# Shaping a minibinder against ribosomal protein uS17

A lysine on a strand of the target sits where a binder loop turns into a strand, and it hydrogen-bonds to the backbone of both. That target is small ribosomal subunit protein uS17 from Flavobacteriales, and its partner is a 93-residue minibinder. Every structure here, like every gain, loss or tie, is computed rather than measured.

Target: MSTRVLRKERIGIVSSNKMNKSVVISEVRKVKHPVYGKFVLKTKKYIAHDEKDECNEGDTVKIMETKPISKTKRWRIIEIIERAK

Starting design: GEEEPEDNLSPEQLEISREAVIAAAKYLDELPEGSEYYFYVYNPNDPDSAEDIEKQREYNAENGNERFEYNEDYYGYFVQVDDNLYIKILARQ

The predicted pose of the binder on its target:
């Protein structure tokens, strides 16, 4: 049996780091808007635990599903892929 | 998703996305985790965008930078992030 199937991972952009050891991650996808008929950016909000408090707004990060740390946090930072400029 | 065509973000779209999601966070802080919203990025050099930007700018001059009601299900903000970056945010009520 493989353990890699047990935890989901997501890639997104840090959109807020105002909270202590918590960051807001915006997962952005390009989709075609059903009304406008143009490509737009669709965003889903996640809240992730940043134990080292090292993420900055604009960073591209990978988060992984984990056991709840609080009622609202089911994700944690596992990698900073790219720092914001 | 697998049911929609998905394109990878180009480097320019990724950079614009960073500025846009940071700007949007100020207006959408109250949305719970898992919330989804759209934002549309206007290119001021596109003639179609120039008209939309001017109409929205006139609306905001009359009403301030307050949110607008799009329909029963969506509200939004029109935000000038910098000289060359305008975004329209649509969030579900």
């Amino acid at each position: 049996m493989s353990t890699r199937v047990l935890r989901k991972e997501r890639i997104g952009i840090v959109s807020s780091n105002k909270m202590n050891k918590s960051v807001v991650i915006s997962e952005v996808r390009k989709v075609k808007h059903p009304v406008y008929g143009k490509f737009v950016l669709k965003t889903k909000k996640y809240i992730a635990h940043d134990e080292k408090d090292e993420c900055n707004e604009g960073d591209t990060v990978k988060i992984m599903e984990t056991k709840p740390i609080s009622k609202t946090k089911r994700w944690r930072i596992i990698e900073i892929i790219e720092r914001a400029k | 998703g697998e049911e929609e065509p998905e394109d990878n973000l180009s480097p320019e779209q990724l950079e614009i996305s960073r500025e846009a999601v940071i700007a949007a966070a100020k207006y959408l802080d109250e949305l719970p985790e898992g919330s989804e919203y759209y934002f549309y990025v206007y290119n001021p050099n596109d003639p179609d965008s120039a008209e939309d930007i001017e109409k929205q700018r006139e609306y905001n001059a009359e009403n301030g930078n307050e949110r607008f009601e799009y329909n029963e299900d969506y509200y939004g903000y029109f935000v000038q992030v910098d000289d060359n970056l305008y975004i329209k945010i649509l969030a579900r009520q």

Each step modifies the baseline, the best design so far. Changes always refer to binder residues.

## Step 1: I22K

Q: Binder Ile22, on the first helix, rests against target Glu57. How would I22K alter the interaction?

A: It is predicted to weaken it. No reliable pose emerges. Although lysine could pair with glutamate, isoleucine's branched, nonpolar shape may matter more here.

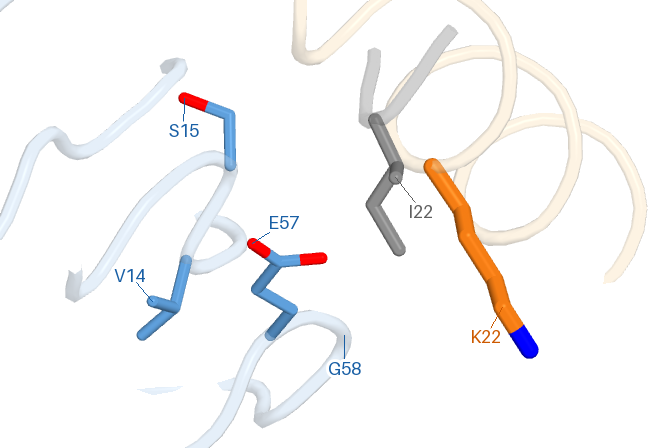
I22K near target Val14, Ser15, Glu57 and Gly58, with the old side chain gray, the new one orange and target residues blue. In every panel, a dashed line is a polar contact in that particular model; some don't hold up in repeat predictions, and the text doesn't count them.

## Step 2: I22Q

Q: If we introduce I22Q at the same contact with target Glu57, should we expect improvement?

A: No, expect a steep decline, again with an uncertain pose. Both polar replacements fare poorly, suggesting a preference for a hydrophobic side chain.

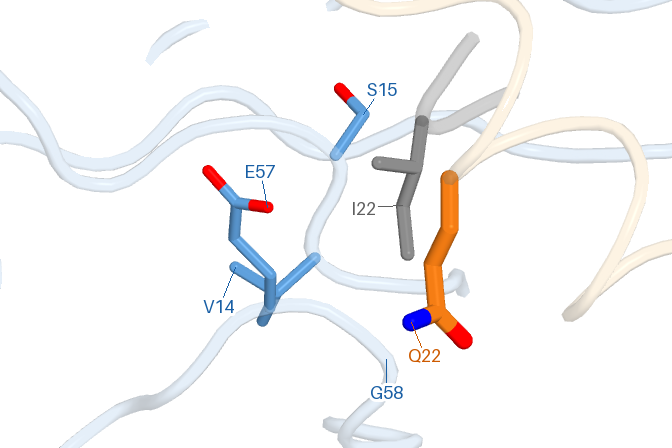
I22Q near target Val14, Ser15, Glu57 and Gly58.

## Step 3: N60L and K88I

Q: Binder Asn60, on the second helix, has no lasting target contact, while Lys88, on the fourth strand, hydrogen-bonds to target Tyr36. How do N60L and K88I affect the bound state?

A: The modelled bound state is destabilised and cannot be placed with confidence. Losing the hydrogen bond may contribute, but neither change is tested alone.

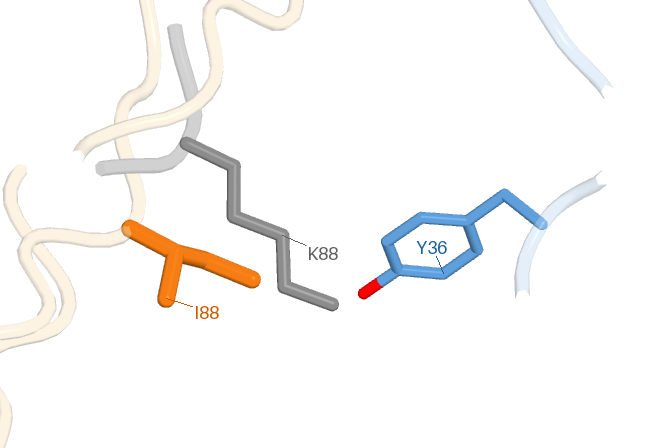
K88I beside target Tyr36, with the variant laid onto the earlier pose.

## Step 4: I22K and L90I

Q: Binder Ile22 touches target Glu57, and fourth-strand Leu90 leans on target Tyr36. Could I22K with L90I cost the binder some grip?

A: Yes, the predicted grip loosens greatly, leaving no dependable pose. The drop exceeds that of I22K alone, so L90I probably adds harm.

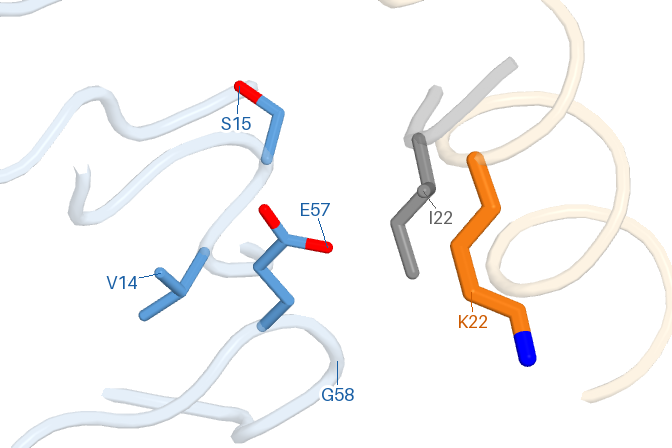
I22K near target Val14, Ser15, Glu57 and Gly58.

## Step 5: E33W

Q: Binder loop residue Glu33 lies against target Tyr46 and Ile47, hydrogen-bonding to the Ile47 backbone and to Trp75. Is E33W predicted to improve on the baseline?

A: No, it is a large step backward. The new contacts are uncertain, but a bulky indole presumably cannot replace a carboxylate as a hydrogen-bond acceptor.

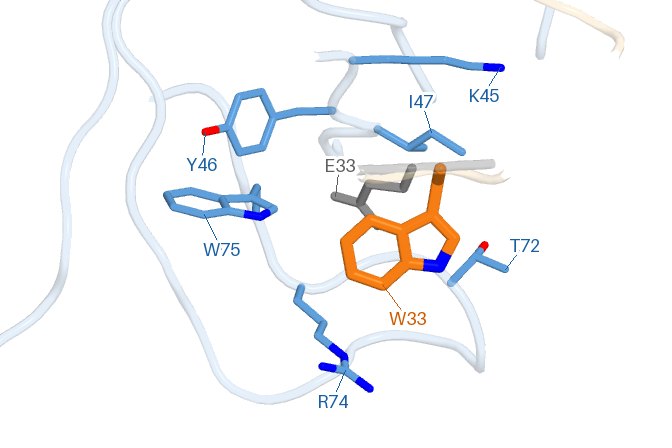
E33W among target Lys45, Tyr46, Ile47, Thr72, Arg74 and Trp75.

## Step 6: Q13E and D29E

Q: Binder Gln13, on the first helix, grazes target Lys30, and loop residue Asp29 hydrogen-bonds through its backbone to target Lys45. Do Q13E and D29E strengthen or weaken the complex?

A: They are predicted to strengthen it, and both enter the baseline. Glu13 packs against target Lys30 and forms a salt bridge with it. Glu29 keeps the backbone bond and bridges to target Lys18. Together, these charge pairs may outweigh the contacts that binder Tyr38 and Tyr40 lose with target Val31 and Lys38.

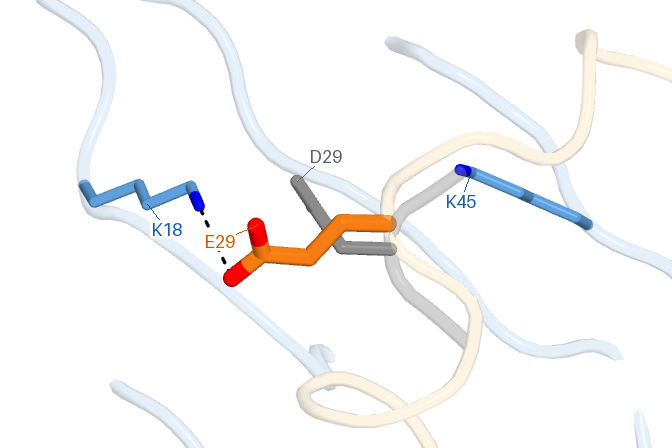
D29E with target Lys18 and Lys45.

## Step 7: S35W

Q: Binder Ser35, on the first strand, pairs backbone to backbone with target Lys45. What would S35W do to the interaction?

A: It would weaken it sharply, by prediction. With no trustworthy pose, we can only suspect that the large ring disturbs the binder's fold or strand pairing.

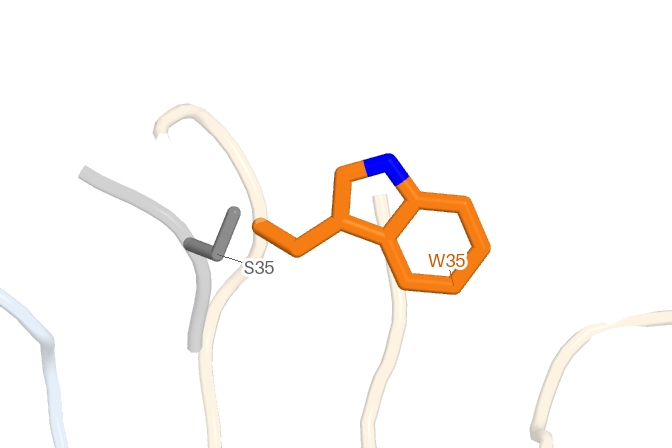
S35W, with the variant laid onto the earlier pose.

## Step 8: E13I and V41M

Q: Binder Glu13 bridges to target Lys30, while first-strand Val41 just brushes target Leu41. Should we expect E13I with V41M to help?

A: No, expect a decline. Met41 settles against target Leu41 and binder Leu9 reaches target Ile11, but Ile13 only skims target Lys30 and Leu41. The lost salt bridge is a plausible cost in this baseline, though it is not isolated.

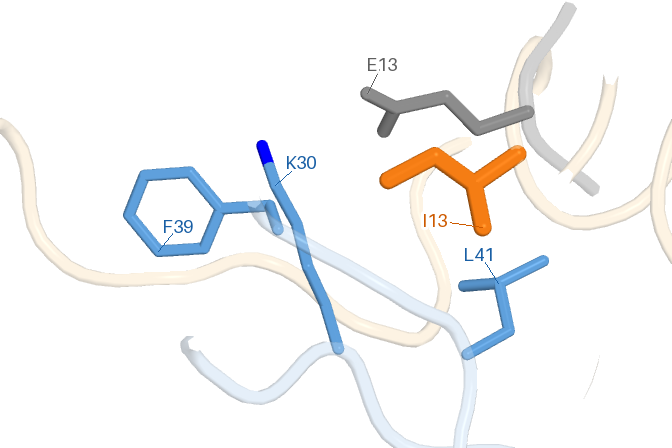
E13I with target Lys30, Phe39 and Leu41.

## Step 9: S35T and Y40W

Q: On the binder's first strand, Ser35 pairs with target Lys45 and Tyr40 touches target Val40. How would you characterise the impact of S35T and Y40W?

A: The computed bound state is destabilised. Thr35 keeps the pairing, and Trp40 adds target His33 and Tyr36, but binder Glu29 loses its bridge to target Lys18. That loss, or poor tolerance of bulk at position 35, may offset the extra packing.

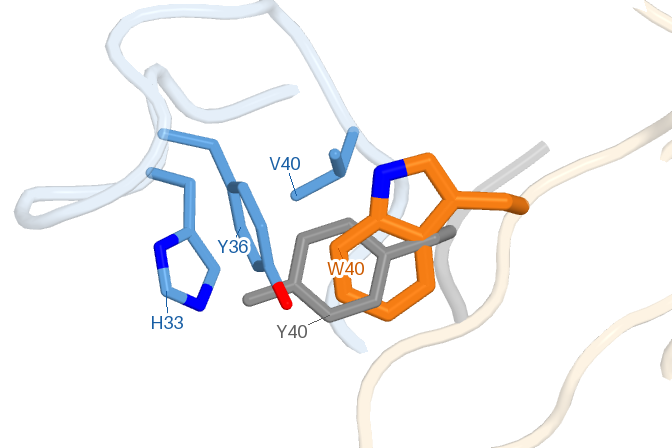
Y40W with target His33, Tyr36 and Val40.

## Step 10: E6I and D7L

Q: In the binder's N-terminal loop, Glu6 hardly reaches target Arg29 and Lys30, while Asp7 rests on Arg29. Could E6I and D7L loosen the grip?

A: No, the predicted grip tightens, and both join the baseline. Ile6 covers target Ile11, Gly12, Ile13 and Val28, and Leu7 meets Ile11. Binder Glu3 bridges to target Lys42, and Glu4 pairs with the backbone of target Lys30. Binder Arg18 trades a hydrogen bond to target Thr60 for contact with Ala84. Burying the nonpolar patch probably anchors the loop.

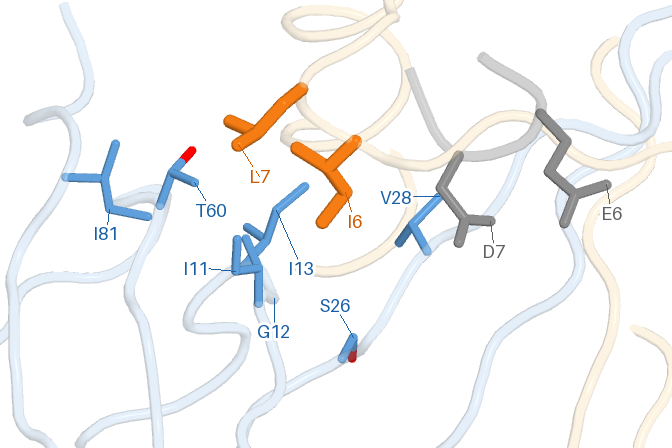
E6I and D7L near target Ile11, Gly12, Ile13 and Val28, with the old binder laid onto the new pose.

## Step 11: D46I

Q: Binder loop residue Asp46 hydrogen-bonds to the backbone of target Gly37. Is D46I predicted to beat the baseline?

A: No, it is roughly equal, so Asp46 stays. Ile46 lies against target Tyr36 and Gly37, while binder Glu13 and Ala25 lose touch with target Phe39 and Ser15. Gains and losses seem to cancel.

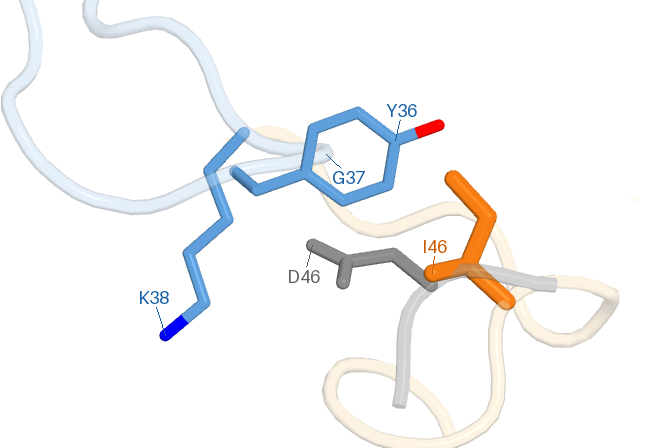
D46I with target Tyr36, Gly37 and Lys38.

## Step 12: S17T

Q: Binder Ser17, on the first helix, makes glancing contact with target Ile13, Val28 and Leu41. Does S17T strengthen or weaken the complex?

A: It does neither in the prediction, and the baseline stands. Thr17 packs against all three, so contacts alone do not explain the tie.

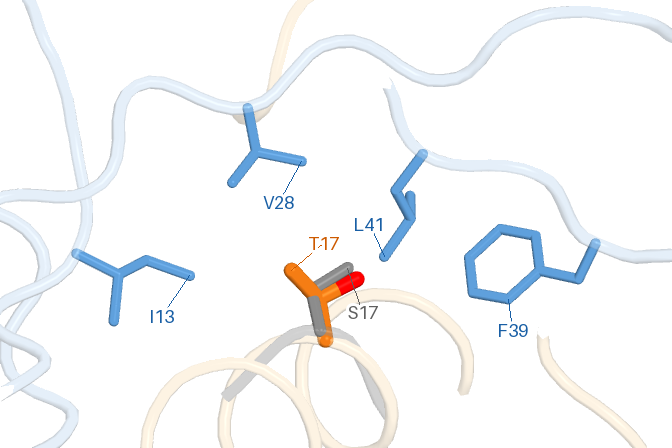
S17T with target Ile13, Val28, Phe39 and Leu41.

## Step 13: L7F and E13K

Q: Binder Leu7 touches target Ile11, while Glu13 contacts target Phe39 and bridges to Lys30. How would L7F and E13K alter the interaction?

A: They likely would not alter its predicted strength, and neither is kept. The pose shifts: Phe7 meets target Lys30, Lys13 finds no steady partner, and binder Ile6 leaves target Ile11, Gly12 and Ile13. Binder Ile16, Arg18 and Val21 gain contacts with target Leu41, Thr60 and Val28, respectively. This rearrangement may compensate for the missing salt bridge.

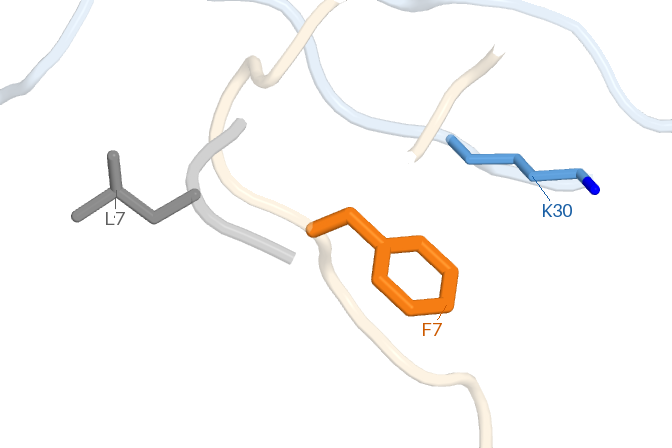
L7F beside target Lys30, with the old binder laid onto the new pose.

## Step 14: F39I

Q: Binder Phe39, on the first strand, pairs with the backbone of target Leu41 and packs against Leu41 and Thr43. With F39I, should we expect improvement?

A: Yes, improvement is expected, and this becomes the baseline. Ile39 gives up Thr43 but keeps its hold on Leu41. Binder Ser17 now packs against target Leu41, and binder Leu31 against target Lys45. A smaller, β-branched residue suits a strand and may let its neighbours settle closer.

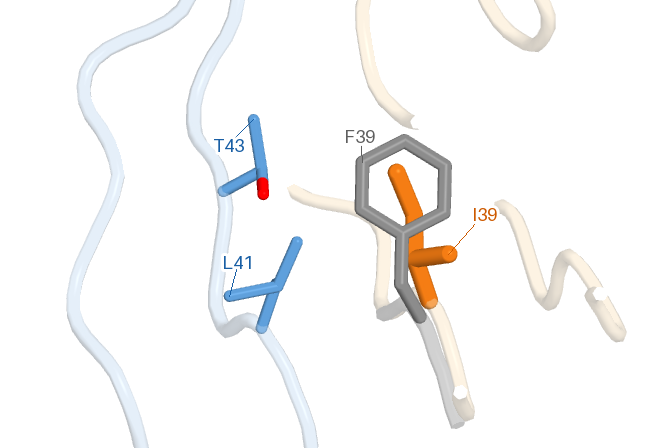
F39I with target Leu41 and Thr43.

## Step 15: I6L and L9F

Q: Binder Ile6 covers target Ile11, Gly12, Ile13 and Val28, and Leu9, in the same loop, touches target Lys30. What do I6L and L9F do to the bound state?

A: Its computed stability is essentially unaltered, so neither is adopted. Phe9 spreads over target Val28, Arg29, Lys30 and Leu41, and binder Glu4 packs against Lys30. Perhaps offsetting this, Leu6 loses target Ile11, and binder Glu2 loses its backbone bond to target Lys32.

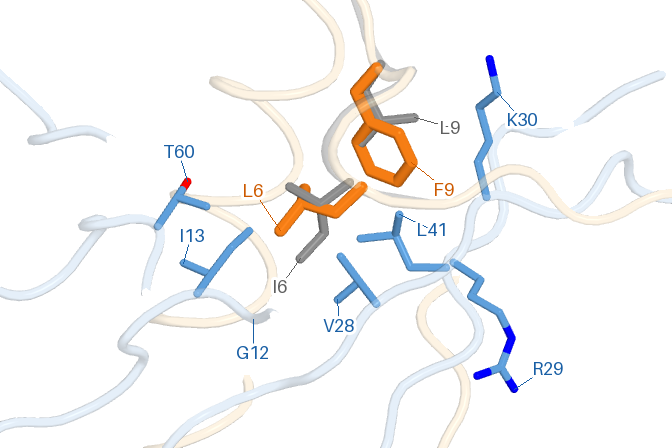
I6L and L9F near target Gly12, Ile13, Val28, Arg29, Lys30 and Leu41.

## Step 16: I6L and V41M

Q: Binder Ile6 covers that same patch, and Val41 now packs and pairs backbones with target Phe39. Could I6L with V41M cost some grip?

A: No, the predicted grip stays about as before, and the baseline holds. Leu6 touches target Ile11, Gly12 and Ile13 and pairs with the Val28 backbone. Met41 contacts target Phe39 and Leu41 but drops the backbone bond. Binder Glu4 again gains packing with target Lys30, while Glu2 loses target Lys32. The exchanges appear to balance.

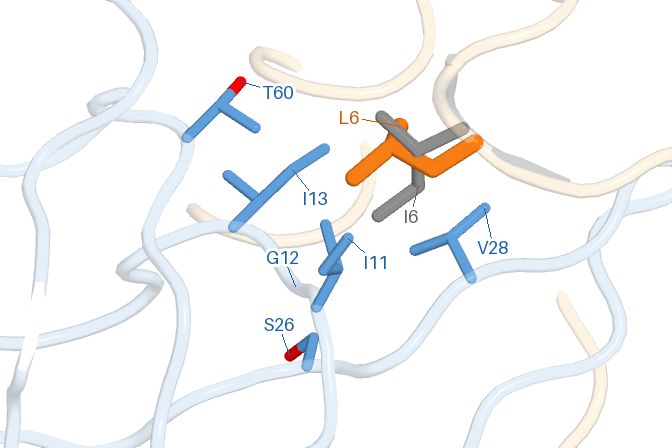
I6L near target Ile11, Gly12, Ile13 and Val28.

## What the target wants

The best design is that of step 14. It carries E6I, D7L, Q13E, D29E and F39I, and is predicted to be far better than the start, with a confidently modelled interface.

Final design: GEEEPILNLSPEELEISREAVIAAAKYLEELPEGSEYYIYVYNPNDPDSAEDIEKQREYNAENGNERFEYNEDYYGYFVQVDDNLYIKILARQ

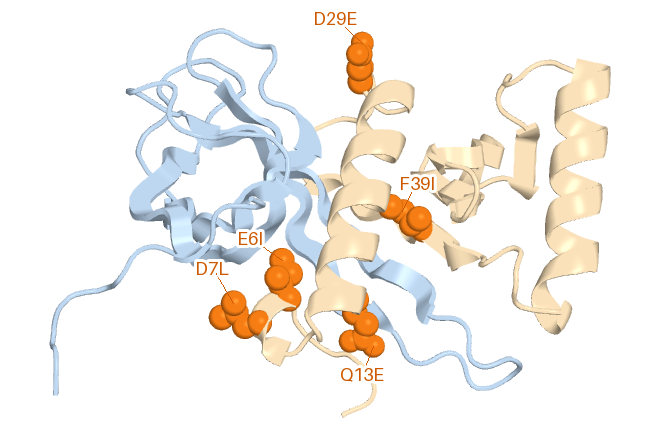
The final complex, with the target pale blue, the binder pale orange and side chains that differ from the start as orange spheres.

The predictions favor a binder strand, Gly34 to Val41, that pairs with target Lys45, Thr43, Leu41 and Phe39. They prefer a small serine at binder position 35 and isoleucine over phenylalanine at 39. Just before this strand, they favor Glu33, which hydrogen-bonds to target Ile47 and Trp75.

Elsewhere on the binder, they favor isoleucine at 22 and aliphatic residues at 6 and 7, over the patch around target Ile11. Glutamates at 13 and 29, near target lysines, help as a pair, although only the bridge to target Lys30 persists in the final model, and a shifted pose can do without it.

The predictions argue against tryptophan at binder positions 33 or 35 and lysine or glutamine at 22. Replacing Lys88 or Leu90 also looks risky, though that evidence comes from paired changes. Extra packing at 9, 17, 40, 41 or 46 brings no predicted gain in the variants tried, so a new contact should always be weighed against what it displaces.